Student: The surface this nanobody covers is a patch of strands and adjoining loops on the ATP-dependent DNA helicase PcrA from Bacillota.

The target sequence, possibly a single domain, is: MTTGFSGTVARPTHPKTAVSAAAKPAAGKPMLQLSAGDQVNHKTFGDGMVISVTPMGGDALIEVAFEQVGTKKLMLKTAGVHMTKK

The starting nanobody is: QVQLVESGGGLVQAGGSLRLSCAASERTSGILVMGWFRQAPGKEREFVAAIRFTGKRTDYADSVKGRFTISRDNNKNTISLQMNSLKPEDTAVYYCAAKNSLDNTRSAEQYAHWGQGTQVTVSS

The predicted pose of the binder on its target:
């Protein structure tokens, strides 16, 4: 049953695993999936509509028109912690 | 292309009521405000009412406040205008309109999309 780490020679070093997750500890907080036209709520800015989503290397720049405060450009990983999709 | 389609116009006696509806032909990203304008013969098109995309913020022309109510369906790109206590001066073609920004909701020139209009005639 040694095929699992074939090529690693293993020392677990700490080797191999699923490093997978490439920096994504995001296990506990899935990133929102947003498209233009989606409505959202932000804890601070209130209700908004997504105007655009521009992917940026594992994150996204989103432009959201918030009804009370106007349009904001936000980074999705950071802003998404405070937002829900409606 | 956004298409707006009005319905619900007609002939009604003074004091009566009508309900207009406007449906967008498809989901429209970027539409932040929808509203109603009207135009009587020989007059400029005038603002009647507007509602923001959440359905929670509305604006009304002074001439219709307290008689007309604009509303938005929570799950559809459809707005309605409930018109009560109608007067002959409410006679006009009513147009549904939509815009991509939150400001200047009363200025017709700020609205990018327009329906073809529905006639409302209030007889005395």

How do they meet?

Tutor: Every structure and every verdict on binding here comes from computation, not measurement. Numbering is sequential along each chain, with no antibody scheme. The binder's CDR1 loop lies by target Ala36, Gly37 and Met49, CDR2 meets the target's acidic Asp47 and Glu67, and CDR3 also reaches that glutamate.

Student: Would p.Arg27Phe/p.Ile31Leu in the binder help or hurt the interaction?

Tutor: Neither, really, in the prediction. In CDR1, Arg27 forms a salt bridge with target Asp38 and hydrogen-bonds to the backbone of target Gly37. Phenylalanine loses both bonds but rests against target Gly37 and Met49, while binder Thr54 gains a backbone hydrogen bond to target Glu67. Binder residue 31 only grazes target Met49 either way. Gains may offset losses, and the start remains the working design.

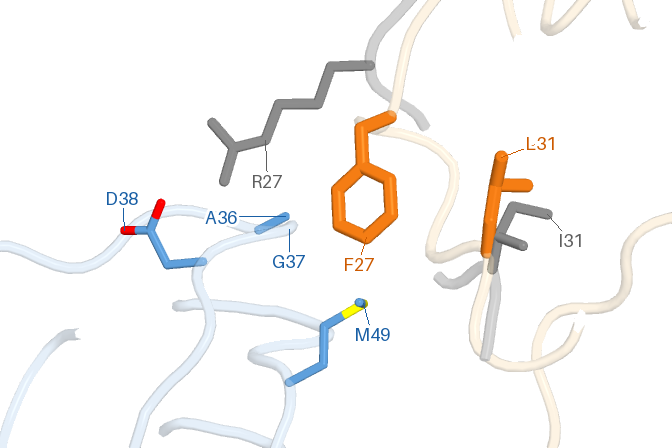
The p.Arg27Phe/p.Ile31Leu mutant near target Gly37, Asp38 and Met49, with old side chains gray, new ones orange and target residues blue. Each close-up shows one of several predicted models, with close polar atoms joined by dashes; the text goes by what most predictions agree on, which may be fewer bonds.

Student: Suppose I claim p.Arg52Lys/p.Arg57Gly is a better binder. Agree or disagree?

Tutor: Disagree; it is predicted to bind worse. Both CDR2 arginines lie against target Glu67, and the mutant cannot be placed reliably. Lysine keeps the charge with less reach, while glycine removes a side chain, so the pair may support that glutamate less well.

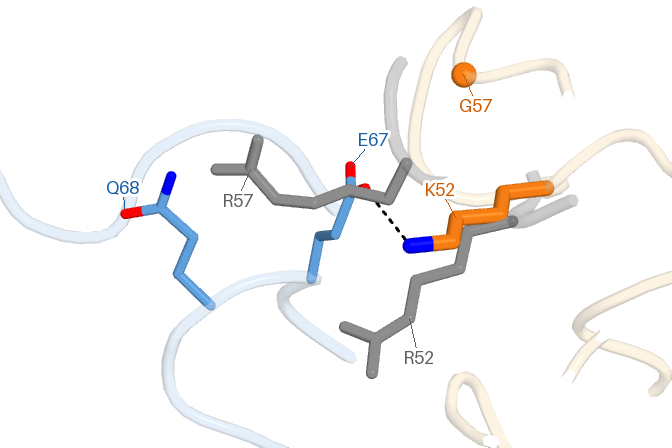
The p.Arg52Lys/p.Arg57Gly mutations beside target Glu67 and Gln68.

Student: Does p.Ile31Met/p.Phe53Val bring about stronger binding?

Tutor: No, predicted binding weakens. Binder Ile31 hardly touches the target, but Phe53 in CDR2 spreads across target Gln39, Gly48, Met49 and Glu67. A small valine probably cannot cover that surface, though the mutant's contacts are uncertain.

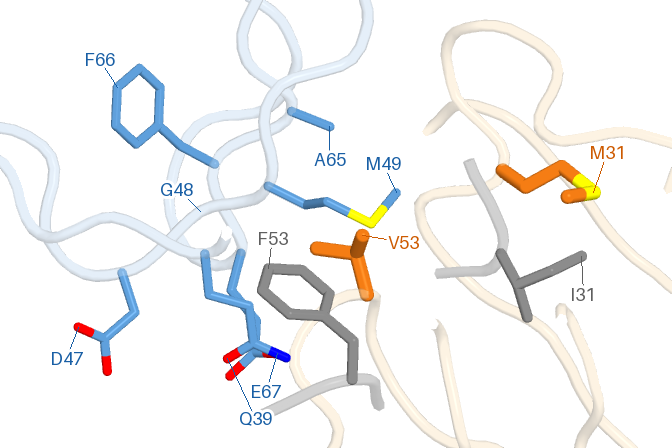
The p.Ile31Met/p.Phe53Val mutations with target Gln39, Gly48, Met49 and Glu67.

Student: Would p.Gly30Leu/p.Arg52Tyr help or hurt?

Tutor: It is predicted to help greatly. In CDR1, Gly30 only brushes the target, whereas leucine settles against target Ala36 and Ile51. Binder Tyr52 keeps the contact with target Glu67, whose backbone now hydrogen-bonds to binder Arg57, and binder Leu102 reaches target Ala65. The binder does lose Arg27's salt bridge and Ser29's packing. Burying more nonpolar surface plausibly outweighs that, but neither mutation can take sole credit. Both enter the working design.

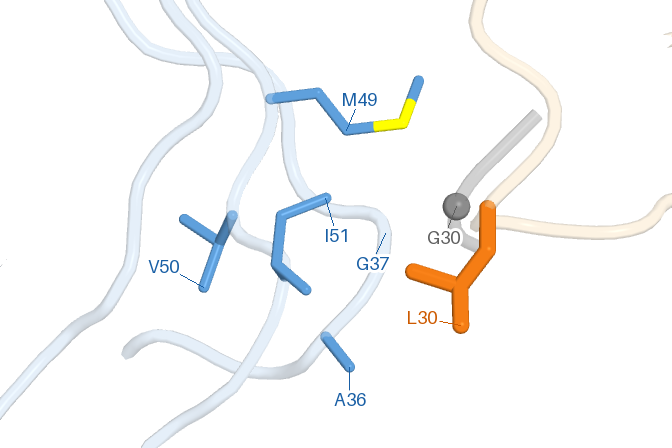
The p.Gly30Leu mutation near target Ala36, Met49 and Ile51.

Student: My claim is that p.Tyr52Arg/p.Phe53Trp beats this working design. Do you agree?

Tutor: I disagree; modelled binding is far worse. Binder Arg52 hydrogen-bonds to the backbone of target Glu67 as binder Arg57 loses that bond. Tryptophan touches the same residues as phenylalanine, and binder Leu30 adds target Met49. These contacts do not explain so large a drop.

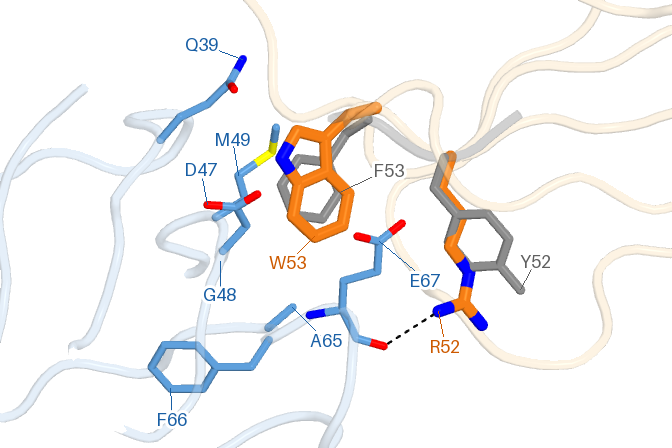
The p.Tyr52Arg/p.Phe53Trp mutations facing target Gln39, Met49 and Glu67.

Student: Does p.Leu30Asn/p.Lys56Arg/p.Leu102Lys strengthen binding?

Tutor: No, computed binding falls sharply, leaving no trustworthy pose. Binder Leu30 covers target Ala36 and Ile51, and Leu102 in CDR3 meets target Ala65 and Glu67. Polar replacements may suit these partly greasy spots poorly, even with an acid nearby. Arginine keeps the charge that binder Lys56 uses to pair with target Asp47, but its separate effect is unknown.

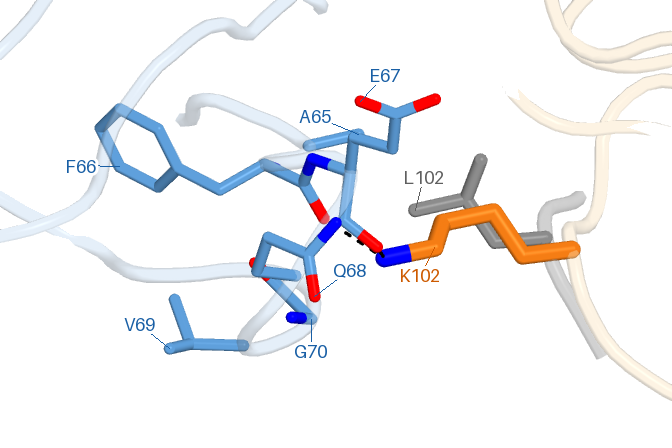
The p.Leu102Lys mutation beside target Ala65, Glu67 and Gly70.

Student: Would p.Ser29Gly/p.Leu30Gln/p.Thr54Glu help or hurt?

Tutor: Hurt badly, the prediction says. Binder Ser29 makes little contact, but Leu30 provides nonpolar packing, and Thr54 in CDR2 touches target Asp47 and hydrogen-bonds to target Glu67. A glutamate between those acids is likely to be repelled, although the mutant's placement is too uncertain to confirm it.

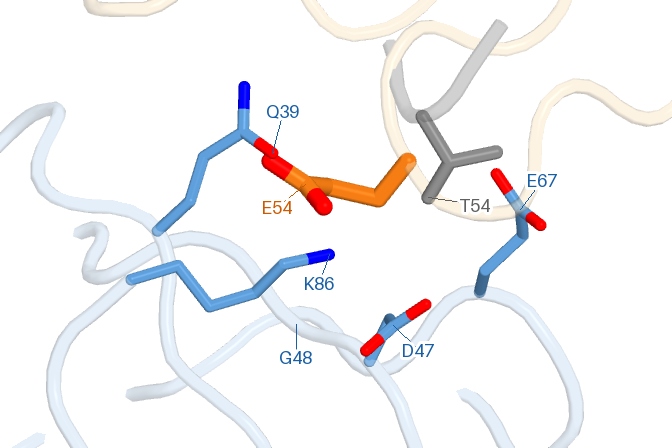
The p.Thr54Glu mutation, laid onto the working design's pose, near target Asp47 and Glu67.

Student: Say p.Ile31Arg/p.Phe53Tyr/p.Arg57Pro makes a better binder. Agree or disagree?

Tutor: Disagree; it is expected to bind far worse, and its contacts are unresolved. The binder gains a charge near target Met49 and a hydroxyl on its broadly packed ring at 53. Proline removes the arginine that holds target Glu67 and may distort CDR2. Any of these could contribute.

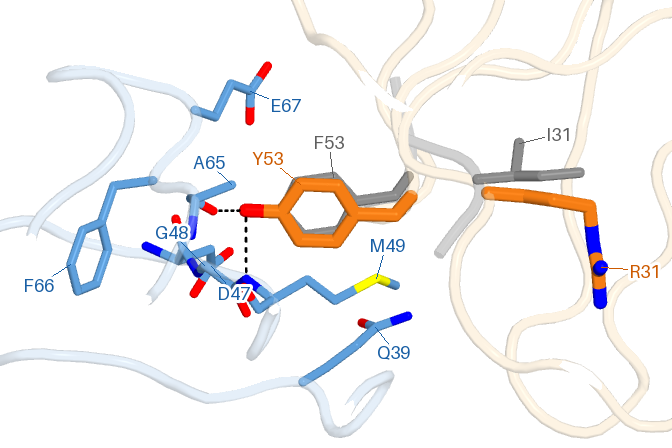
The p.Ile31Arg/p.Phe53Tyr mutations with target Gln39, Met49 and Glu67.

Student: Does p.Leu30Ser/p.Phe53Trp give stronger binding than the working design?

Tutor: No, predicted binding is much weaker. Binder Ser30 gives up leucine's contact with target Ala36, yet touches target Met49 and Ile51 and hydrogen-bonds to the backbones of target Gly37 and Val50. Tryptophan keeps phenylalanine's partners. The cause is unclear, but new hydrogen bonds need not pay off, since polar groups must shed water to form them.

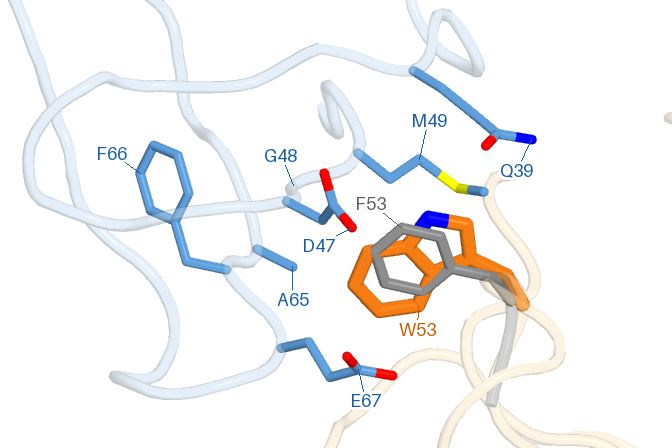
The p.Phe53Trp mutation by target Gln39, Gly48, Met49 and Glu67.

Student: Would p.Thr54Ser/p.Leu102Ile/p.Gln110Glu help or hurt?

Tutor: Help, according to the prediction. Binder Ser54 keeps threonine's contacts and adds a backbone hydrogen bond to target Glu67. Binder Phe53 gains one too, and reaches target Asp47. In CDR3, Ile102 keeps target Glu67 but loses target Ala65, while residue 110 has no lasting contact either way. The smaller serine may let CDR2 sit closer, though its effect is not isolated. All three are carried forward.

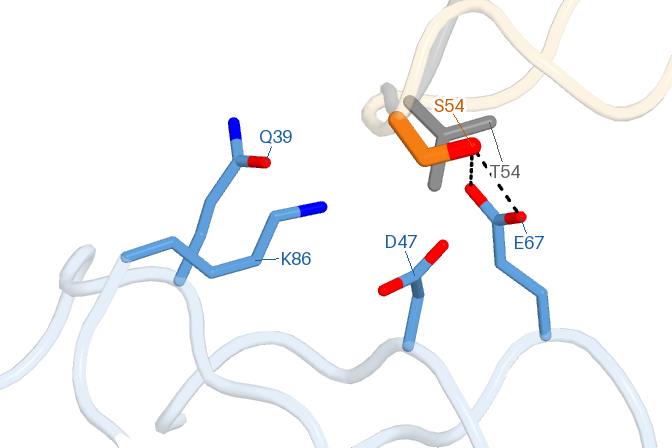
The p.Thr54Ser mutation beside target Asp47 and Glu67.

Student: I propose that p.Tyr52Leu/p.Lys56Arg/p.Arg57Pro binds better. Do you agree?

Tutor: No; it binds far worse in the model. Binder Leu52 still touches target Glu67, and Arg56 forms salt bridges with both target Asp47 and Glu67, where lysine pairs only with the former. However, binder residues 57 and 53 lose their hydrogen bonds to that glutamate, and binder Leu32 leaves target Ile51. Extra charge pairing apparently cannot make up for a poorer fit.

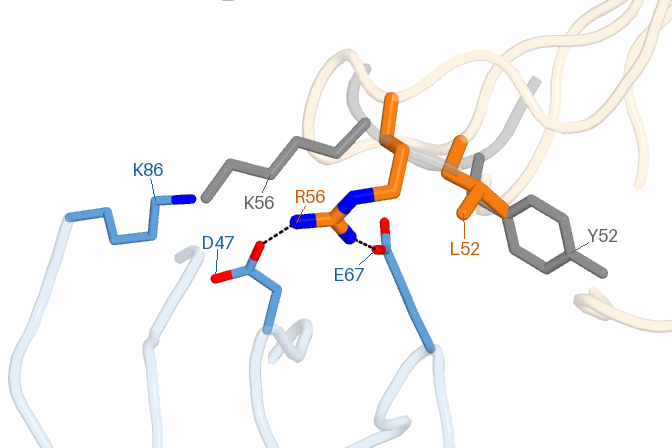
The p.Tyr52Leu/p.Lys56Arg mutations near target Asp47, Glu67 and Lys86.

Student: Does p.Leu30Val/p.Tyr52Ile/p.Ser54Ile tighten binding?

Tutor: No, computed binding weakens greatly, with no dependable pose. Binder Leu30 only skims the target in the current working design, but Tyr52 and Ser54 both engage target Glu67. Isoleucines remove the ring and serine's hydrogen-bonding hydroxyl, and may crowd that acidic patch.

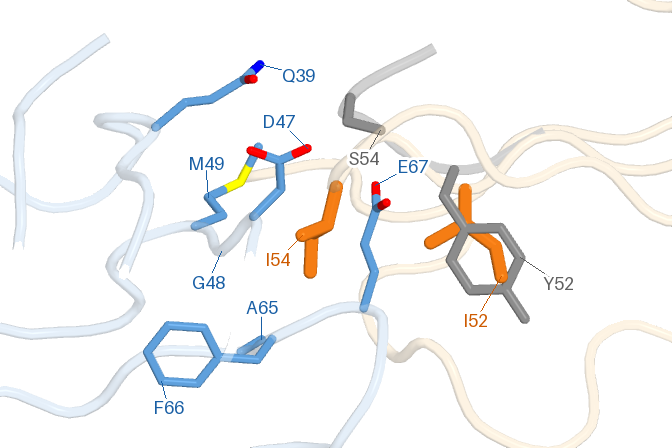
The p.Tyr52Ile/p.Ser54Ile mutations, overlaid on the working design's pose, with target Asp47 and Glu67.

Student: Would p.Leu30Ala/p.Phe53Asn/p.Ser54Thr help or hurt?

Tutor: It is predicted to hurt severely, and no clear arrangement emerges. Threonine serves at binder position 54 in earlier working designs, so suspicion falls more on shortening Leu30 and on swapping Phe53, which spans target Met49 and its neighbours, for a small polar amide.

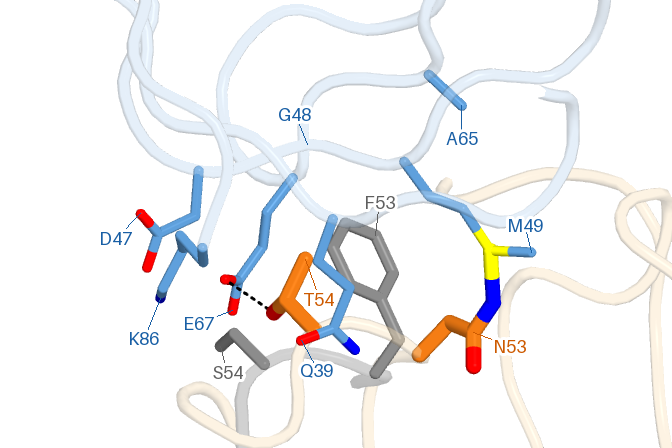
The p.Phe53Asn/p.Ser54Thr mutations facing target Asp47, Met49 and Glu67.

Student: Take the claim that p.Asn104Gly/p.Ser107Arg/p.Ala112Asp is a better binder. Agree or disagree?

Tutor: Agree, it is predicted to bind better. None of these CDR3 positions holds a steady target contact before or after. Elsewhere, binder Leu30 gains target Met49, and binder Ile102 gains target Ala65 and Gly70. The effect may be indirect, through loop shape, but the contacts do not say which mutation matters. All three join the working design.

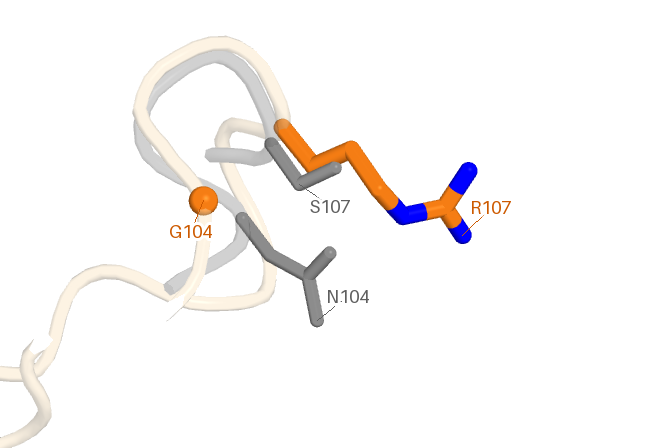
The p.Asn104Gly/p.Ser107Arg mutations, with no target residue close enough to be drawn.

Student: Does p.Leu30Ile/p.Tyr52Ser/p.Phe53Trp bring about stronger binding?

Tutor: No, modelled binding drops steeply. Binder Ile30 loses target Met49, and binder Ser52 trades packing against target Glu67 for a hydrogen bond. Binder Trp53 loses target Asp47 and Glu67, while neighbouring Ser54 loses its packing on the first and its backbone bond to the second. Every mutant with Trp53 fares far worse, suggesting that the larger ring fits poorly, though it never appears alone.

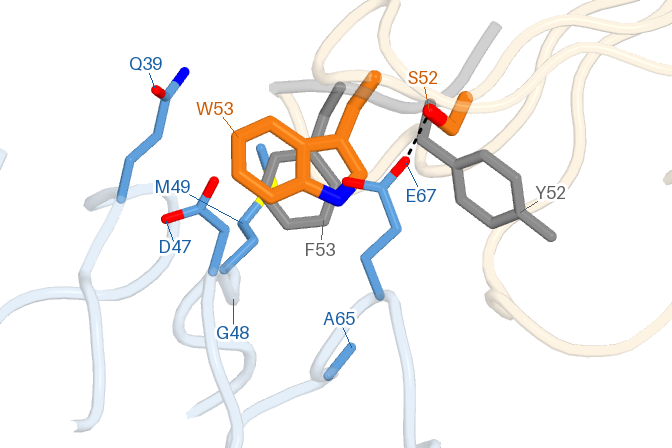
The p.Tyr52Ser/p.Phe53Trp mutations near target Asp47, Met49 and Glu67.

Student: Would p.Leu32Phe/p.Ile102Met/p.Asp103Trp help or hurt?

Tutor: Hurt, by the prediction. In CDR1, Phe32 keeps target Met49 and Ala65 but loses Ile51. Binder Met102 exchanges target Gly70 for Phe66, and binder Trp103 finds no stable partner where aspartate grazes target Gly70. Binder Arg57 also stops resting against target Glu67. The new shapes seem to shift the packing without improving it.

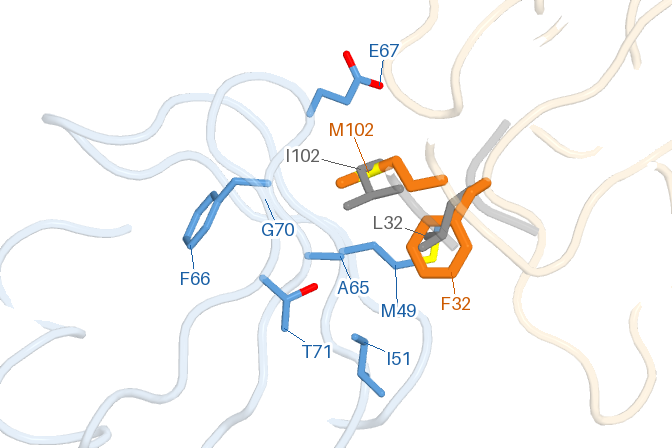
The p.Leu32Phe/p.Ile102Met mutations with target Met49, Ile51, Ala65, Phe66 and Gly70.

Student: Suppose p.Leu32Met/p.Phe53Met/p.Ser54His outdoes the working design. Agree or disagree?

Tutor: Disagree; expected binding is far worse, and the mutant has no convincing placement. Flexible methionines may reproduce the packing of binder Leu32 and Phe53 around target Met49 poorly, and histidine may be too bulky for serine's place beside target Asp47 and Glu67.

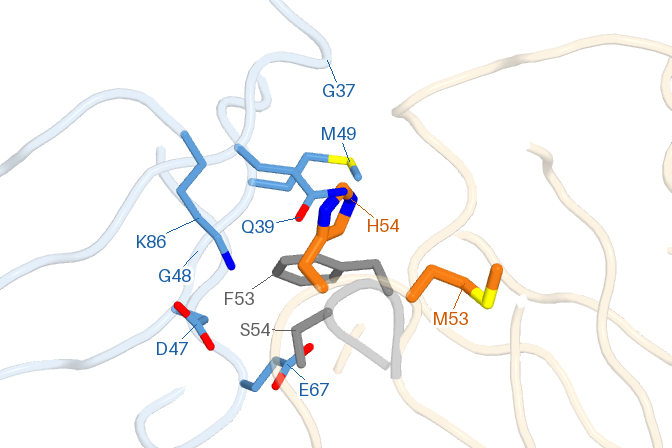
The p.Phe53Met/p.Ser54His mutations, laid onto the working design's pose, by target Asp47, Met49 and Glu67.

Student: Which design comes out best overall?

Tutor: The one carrying p.Gly30Leu/p.Arg52Tyr, p.Thr54Ser/p.Leu102Ile/p.Gln110Glu and p.Asn104Gly/p.Ser107Arg/p.Ala112Asp. It is predicted to bind far better than the start, with a confidently modelled interface.

Its sequence is: QVQLVESGGGLVQAGGSLRLSCAASERTSLILVMGWFRQAPGKEREFVAAIYFSGKRTDYADSVKGRFTISRDNNKNTISLQMNSLKPEDTAVYYCAAKNSIDGTRRAEEYDHWGQGTQVTVSS

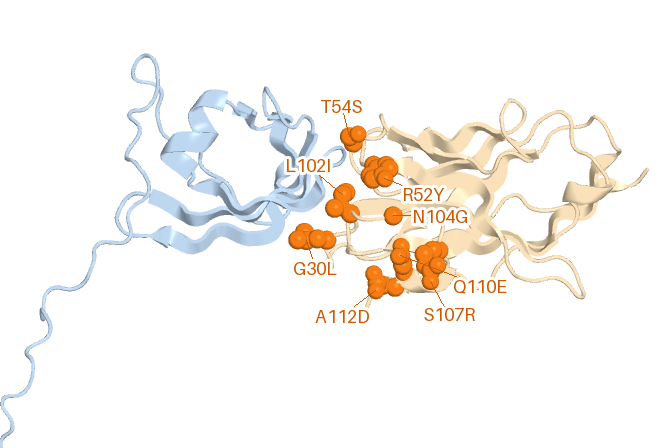
The whole final complex, with the target pale blue, the binder pale orange and side chains that differ from the start as orange spheres.

Student: So what does this target want from a binder?

Tutor: The predictions favor medium-sized aliphatic side chains on its nonpolar surface: binder Leu30 and Leu32 over target Ala36, Met49, Ile51 and Ala65, and binder Ile102 against target Ala65, Glu67 and Gly70. At the centre they favor binder Phe53, lying across target Gly48 and its neighbours. Around target Glu67 they favor the binder's aromatic Tyr52, small hydrogen-bonding Ser54 and long, basic Arg57, with binder Lys56 pairing with target Asp47. CDR3 residues outside the interface may matter too.

They disfavor mutants that replace binder Phe53 or Leu30, put bulk or negative charge at 54, or put glycine or proline at 57. Because the mutations always come in groups, each preference is an inference. Overall, the predictions favor keeping close packing and the backbone hydrogen bonds at target Glu67 over adding polar contacts at their expense.